# Nanobody mutations against a HesB/YadR/YfhF-family protein

The target is a bacterial HesB/YadR/YfhF-family protein.

Target sequence: MIITDEAKKILEEAFVSNDCDCLKATLQKSCCGTSLVFYLGKLEDGDEPVSINGISVLMEDDVRKRAESVTITVENGELAIHDDASSGCC

Starting nanobody, numbered sequentially: EVQLLESGGGEVQPGGSLRLSCAASGFTDGYSYDSWYRQAPGKQREWVSYILQSGTTAYAESVKGRFTISRDNAKNTLYLQMSSLRAEDTAVYYCAKRTVPLELGSGGRLPAVWGQGTLVTVKP

The two are predicted to dock like this:
Amino acid sequence: MIITDEAKKILEEAFVSNDCDCLKATLQKSCCGTSLVFYLGKLEDGDEPVSINGISVLMEDDVRKRAESVTITVENGELAIHDDASSGCC
Amino acid sequence: EVQLLESGGGEVQPGGSLRLSCAASGFTDGYSYDSWYRQAPGKQREWVSYILQSGTTAYAESVKGRFTISRDNAKNTLYLQMSSLRAEDTAVYYCAKRTVPLELGSGGRLPAVWGQGTLVTVKP
Repeated sequence: MIITDEAKKILEEAFVSNDCDCLKATLQKSCCGTSLVFYLGKLEDGDEPVSINGISVLMEDDVRKRAESVTITVENGELAIHDDASSGCC
Repeated sequence: EVQLLESGGGEVQPGGSLRLSCAASGFTDGYSYDSWYRQAPGKQREWVSYILQSGTTAYAESVKGRFTISRDNAKNTLYLQMSSLRAEDTAVYYCAKRTVPLELGSGGRLPAVWGQGTLVTVKP
């Protein structure tokens, strides 16, 4: 999983604005298989986040394997998620 | 519910200047940064600039050094100061407010609120 420096800056602003400190990643079923969905959240006691370019990301082991191909970047002035395992066929 | 209204567009000579305004009304909480986009005839909408709540700015290479984004939080107004205008700057300019993501879908666009657009024409 990759988070670019520009994406990091936007995410850090979002954390301050929403009183959050991490991304939470989940799998969501779609007609073409599964896709990753990210939410802003707060870490709780016992959470084991992964640090990606200084951003705390909470994800379970099955989500973590799925997230290996994900890049969070900025394209055309907005956050973009590139996920080689995801399809837009639906 | 936020509403965005652009103004300040018009006709200008090459090398001229314009200042665009984007007035926000309504509830503005939950939006993380403000942006300008533009769409020239027959082209896709392209990003021009953004400003974060911290004041950090970024610009597309085509406008860097000529355009300046700013925000007046007391007036809930976003500005784009355009100078050294060229014919290729002719477009409808849109402001947008974006929620950086409370819900971020893979391959999806971030939720945004858009203004109606204001036309800038640079006459040769």

All structures and outcomes here are computed, not measured, with each design judged at its predicted interface.

## L52N+L110M

Problem: What does L52N+L110M do to the predicted strength of the complex?

Solution: It weakens it. Binder Leu52 originally rests against target Glu13, and binder Leu110 against target Glu78 and Leu79. The mutant cannot be placed reliably, so its contacts are unknown. The starting design stays.

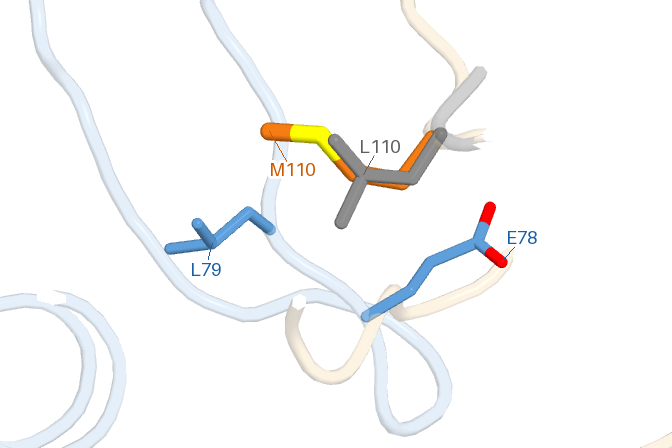
L110M overlaid on the earlier pose near target Glu78 and Leu79, with the old side chain gray, the new orange and target residues blue. In every panel, a dashed line is a polar contact in that particular model; the text counts only contacts that most of the models share.

## P101Y+R109K

Problem: What does P101Y+R109K do to predicted affinity?

Solution: It leaves it about unchanged, and neither mutation is kept. Binder Tyr101 reaches target Val37, while binder Lys109 loses arginine's salt bridge to target Glu78. The pose shifts, and gains and losses may cancel.

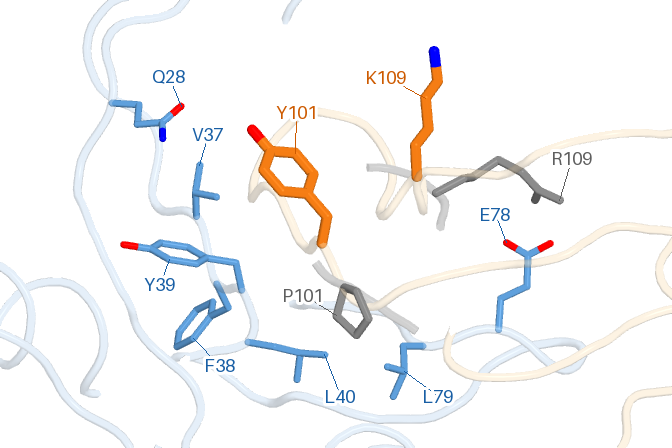
P101Y+R109K with target Val37, Leu40 and Glu78.

## L52R+Q53H

Problem: Does L52R+Q53H push modelled affinity up or down?

Solution: Down, so the starting design stays. Binder Leu52's contact with target Glu13 and binder Gln53's hydrogen bond to target Ser17 are both at stake, but no dependable pose shows their fate.

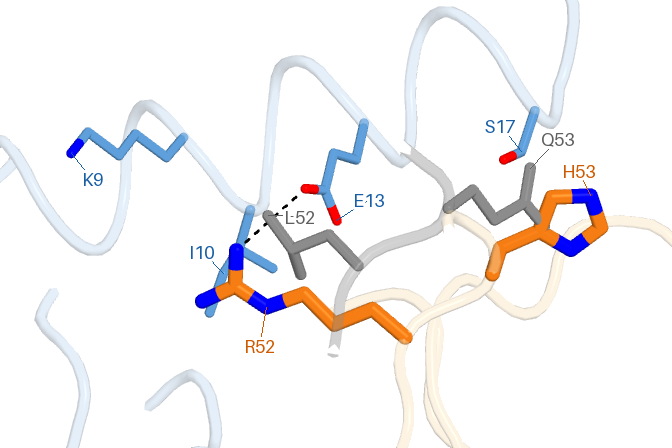
L52R+Q53H with target Glu13 and Ser17.

## R98F+G105Y

Problem: Does R98F+G105Y gain or lose predicted affinity compared with the best design so far?

Solution: It gains a great deal and is carried forward. Binder Phe98 gives up a salt bridge but still lies against target Glu78. Binder Tyr105 covers target Val37, which glycine only grazed. Burying more surface with aromatic rings may help, though neither mutation is tested alone.

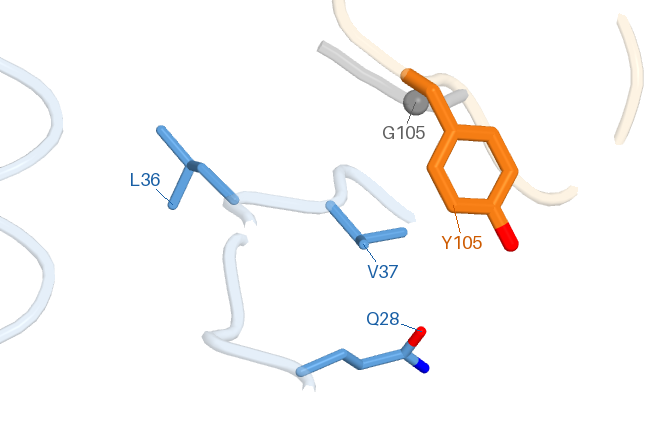
G105Y with target Gln28, Leu36 and Val37.

## L104I+G107I

Problem: How does L104I+G107I affect the computed strength of the complex?

Solution: It weakens it, and both mutations are dropped. Binder Ile104 keeps its backbone hydrogen bond to target Phe38 but loses target Leu79. Binder Ile107 lacks glycine's backbone bond to target Ile81, perhaps because that bond needs glycine's flexibility.

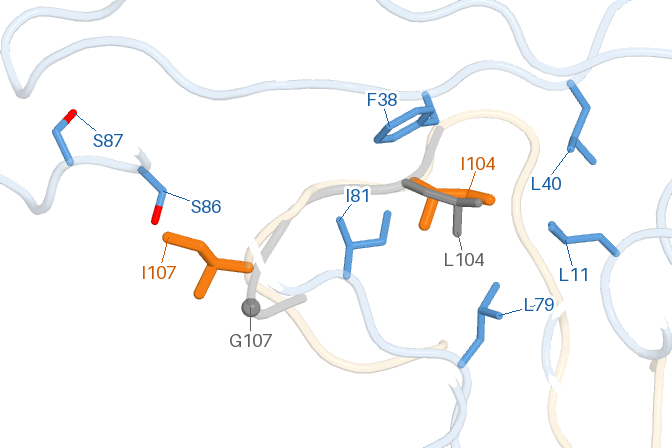
L104I+G107I with target Phe38, Leu79, Ile81 and Ser86.

## E103M

Problem: What happens to predicted affinity with E103M?

Solution: It stays about the same, so binder Glu103 remains. Methionine keeps the contact with target Tyr39 and adds target Val37, but the extra contact brings no evident benefit.

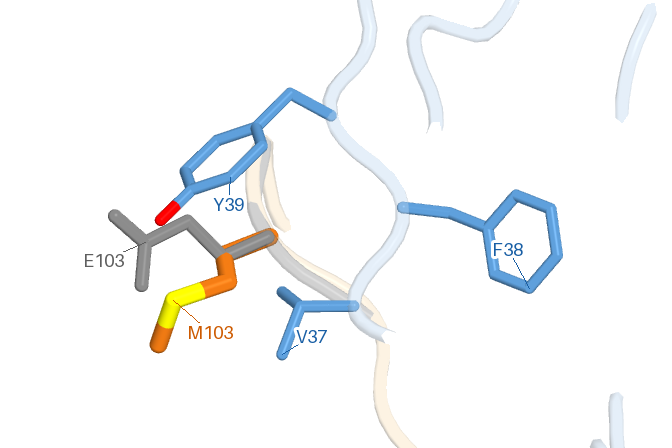
E103M with target Val37 and Tyr39.

## Y50V+L104V

Problem: Would you expect Y50V+L104V to move affinity up or down?

Solution: The prediction is far down, and the mutant is set aside. Valine cannot reproduce binder Tyr50's hydrogen bond to target Glu6, and it is shorter than binder Leu104, which reaches target Leu79 and Ile81. Either could matter, but the new pose is uncertain.

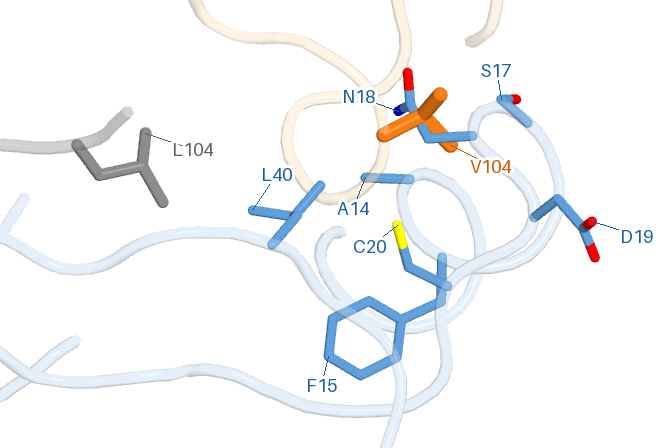
L104V overlaid on the earlier pose, with target Ala14, Asn18 and Leu40.

## F98N+S106H

Problem: Does the F98N+S106H mutant gain or lose modelled affinity?

Solution: It loses affinity and is not kept. Binder Asn98 only brushes target Glu78, where phenylalanine sat closely, and binder His106 lacks serine's hydrogen bond to the target's Ile81 backbone. Binder Leu110 also loses its backbone bond to target Glu78.

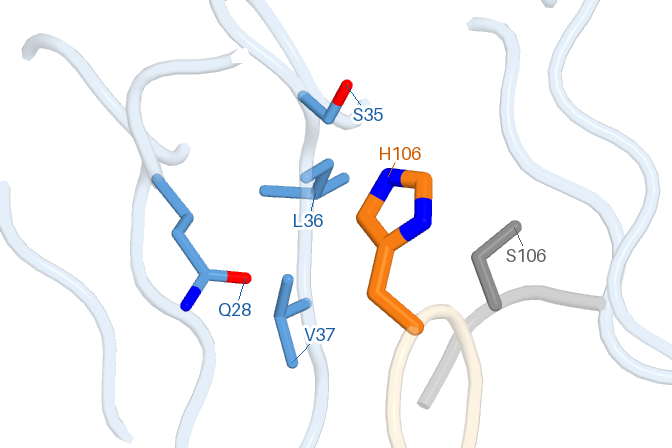
S106H near target Gln28 and Val37, with the old binder overlaid on the new pose.

## S106V

Problem: What does S106V do to the predicted strength of the complex?

Solution: It strengthens it, giving a new best design so far. Binder Val106 trades serine's hydrogen bond for close contact with target Ile81 and Asp83, and binder Leu104 gains target Leu40. A compact nonpolar group seems to suit this spot better than a hydroxyl.

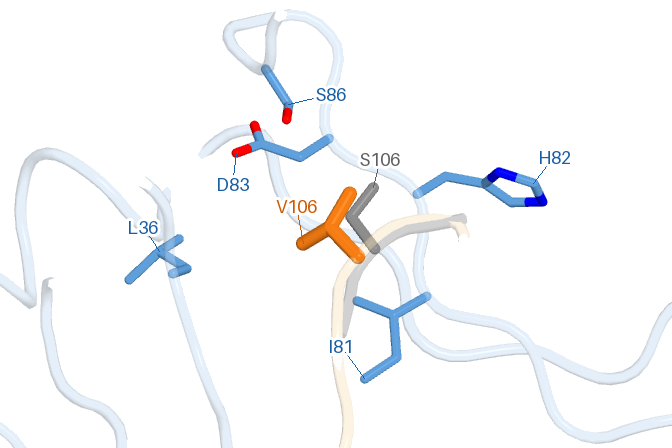
S106V with target Ile81 and Asp83.

## L52N+V106L

Problem: What does L52N+V106L do to computed affinity?

Solution: It lowers it sharply, and neither mutation is kept. Beforehand, binder Leu52 lies against target Lys9 and Glu13, and binder Val106 against target Ile81 and Asp83. With no trustworthy pose for the mutant, contacts cannot apportion the loss.

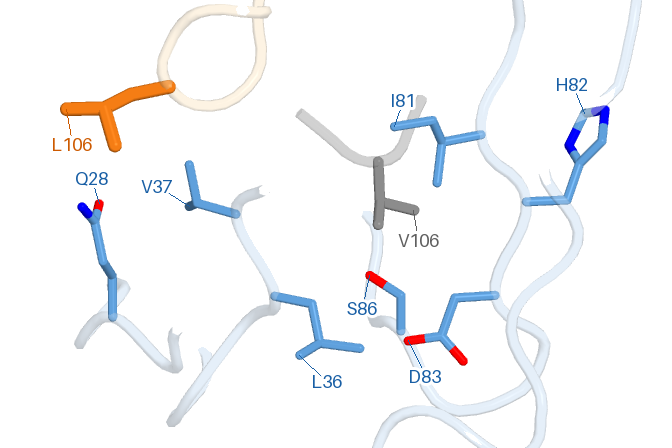
V106L overlaid on the earlier pose, with target Ile81 and Asp83.

## A58R+P101W

Problem: Does A58R+P101W push predicted affinity up or down?

Solution: Far down, so both are dropped. Neither position makes much contact before or after. Nearby, however, binder Val100 loses target Leu79, and binder Leu102 loses target Asn18 and Leu40. Tryptophan may disturb the loop, although proline seems replaceable, given the neutral mutant containing P101Y.

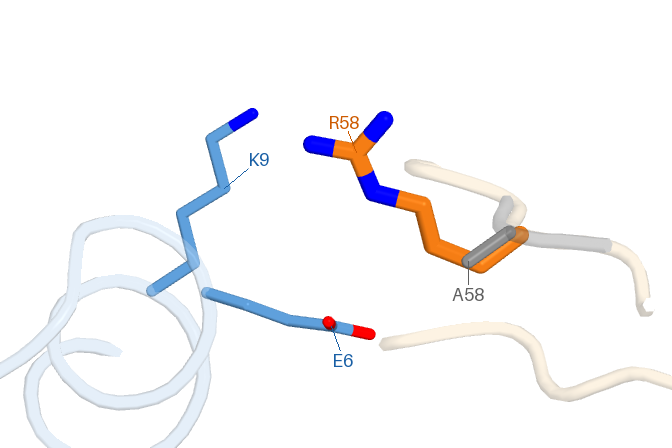
A58R with target Glu6 and Lys9.

## Y50H+L52S

Problem: Does Y50H+L52S gain or lose predicted affinity against the best design so far?

Solution: It loses heavily and is set aside. Binder His50 lacks tyrosine's hydrogen bond to target Glu6. Binder Ser52 hydrogen-bonds to target Glu13 but gives up leucine's packing there and on target Lys9. The new bond apparently cannot cover the losses.

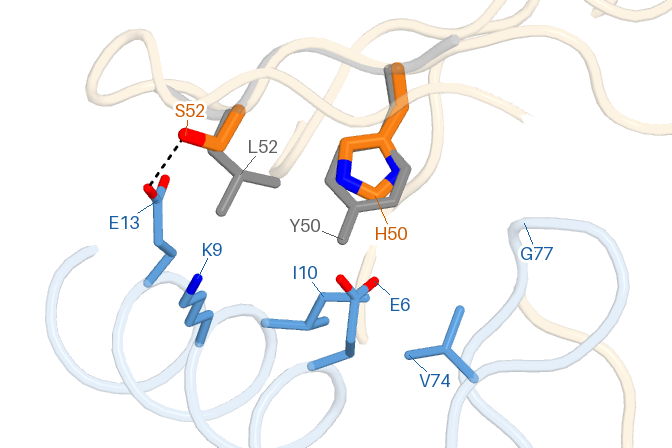
Y50H+L52S with target Glu6, Lys9 and Glu13.

## L104I

Problem: What does L104I alone do to the modelled strength of the complex?

Solution: It weakens it, so binder Leu104 stays. Isoleucine preserves the backbone bond to target Phe38 and the contact with target Ile81, but misses target Leu40. Branching nearer the backbone probably fits this hydrophobic patch less well.

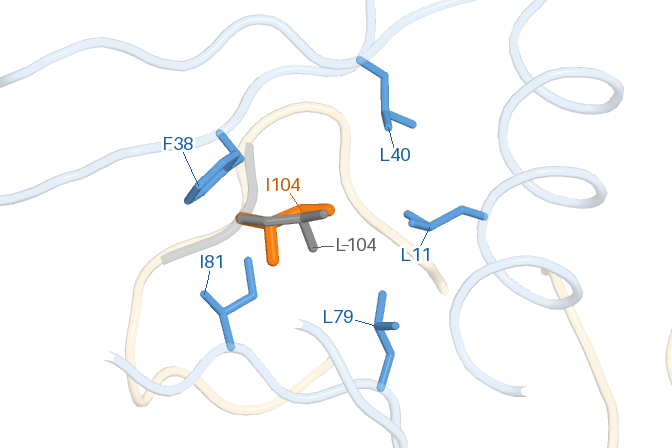
L104I with target Phe38, Leu40 and Ile81.

## L52H

Problem: How does L52H change predicted affinity?

Solution: It lowers it greatly, so binder Leu52 stays. The mutant has no reliable pose. Leucine plausibly fits the hydrocarbon stems of target Lys9 and Glu13 better than a polar ring does.

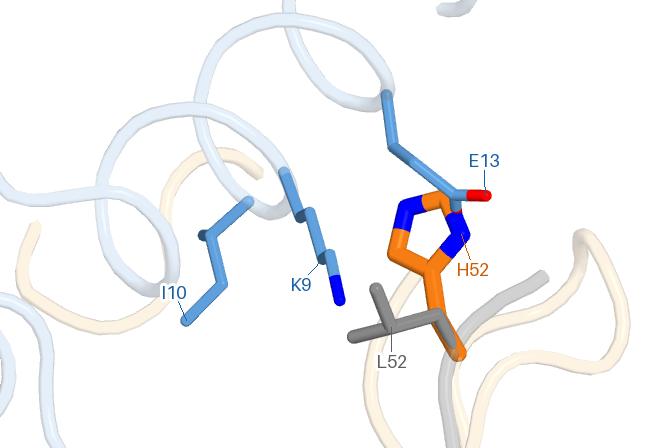
L52H overlaid on the earlier pose, with target Lys9, Ile10 and Glu13.

## V106Y

Problem: Does V106Y send computed affinity up or down?

Solution: Steeply down, and valine is retained. Binder Tyr106 adds contacts with target His82 and Ser86, but binder Gly107 loses its backbone bond to target Ile81, and binder Leu104 leaves target Leu40. The large ring may pry the loop out of position.

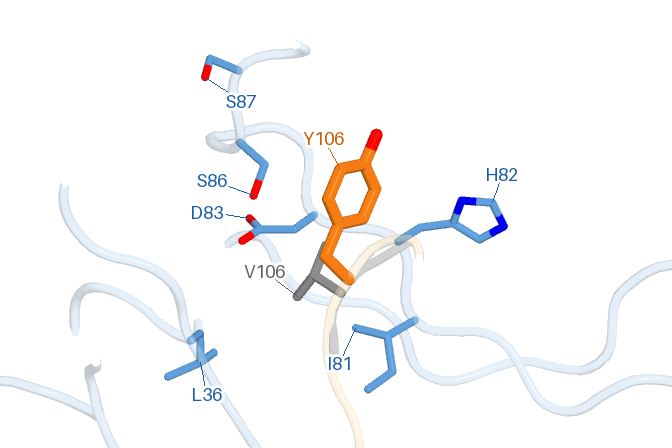
V106Y with target Ile81, His82, Asp83 and Ser86.

## S35T+E103F

Problem: Does the S35T+E103F mutant gain or lose predicted affinity?

Solution: It gains affinity and is kept. Binder Thr35 grazes target Gly77, where serine had no stable contact. Binder Phe103 keeps target Tyr39 and adds target Val37. Methionine did likewise without benefit, so the gain may reflect the aromatic ring, the threonine or both.

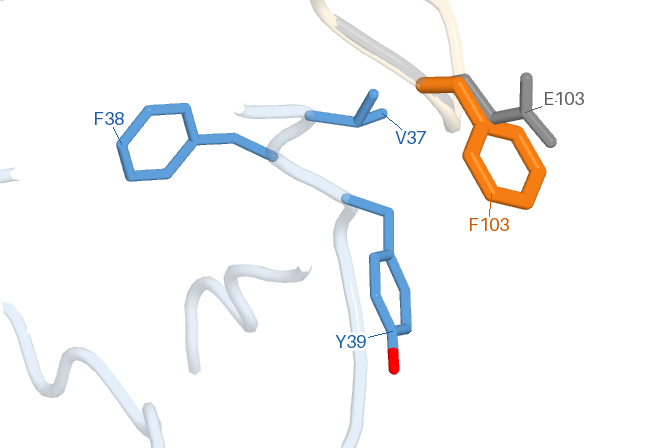
E103F with target Val37 and Tyr39.

## S35T+R98F+E103F+G105Y+S106V

The best design overall carries these mutations and is predicted to bind far better than the start.

Final sequence: EVQLLESGGGEVQPGGSLRLSCAASGFTDGYSYDTWYRQAPGKQREWVSYILQSGTTAYAESVKGRFTISRDNAKNTLYLQMSSLRAEDTAVYYCAKFTVPLFLYVGGRLPAVWGQGTLVTVKP

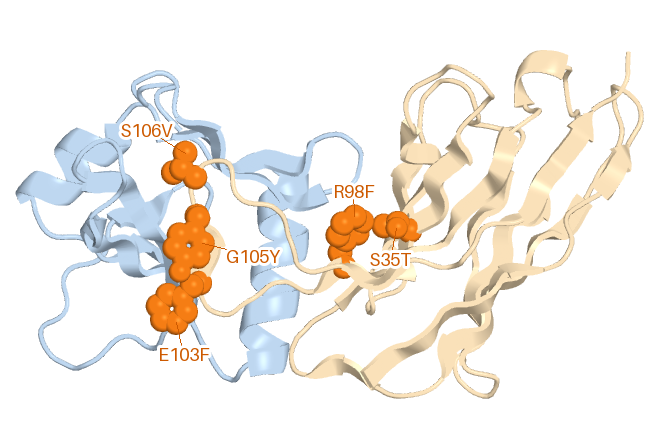
The whole final complex, target pale blue and binder pale orange, with side chains that differ from the start as orange spheres.

The predictions favor a CDR3 loop that bonds backbone to backbone with the target's strands: binder Leu102, Leu104 and Gly107 pair with target Leu40, Phe38 and Ile81, respectively. Around those bonds they favor leucine at binder position 104 and compact, nonpolar valine at 106. Aromatic rings also appear welcome, with binder Phe98 against target Glu78 and binder Phe103 and Tyr105 against target Val37, though each arrives in a paired mutation.

Along the target's helix, they favor binder Tyr50 hydrogen-bonding to target Glu6, and aliphatic binder Leu52 against target Lys9, Ile10 and Glu13.

In the binder, they argue against polar replacements at 52, branching next to the backbone at 104 and a bulky ring at 106. Extra contact alone does not guarantee better predicted binding, particularly when it costs a backbone hydrogen bond.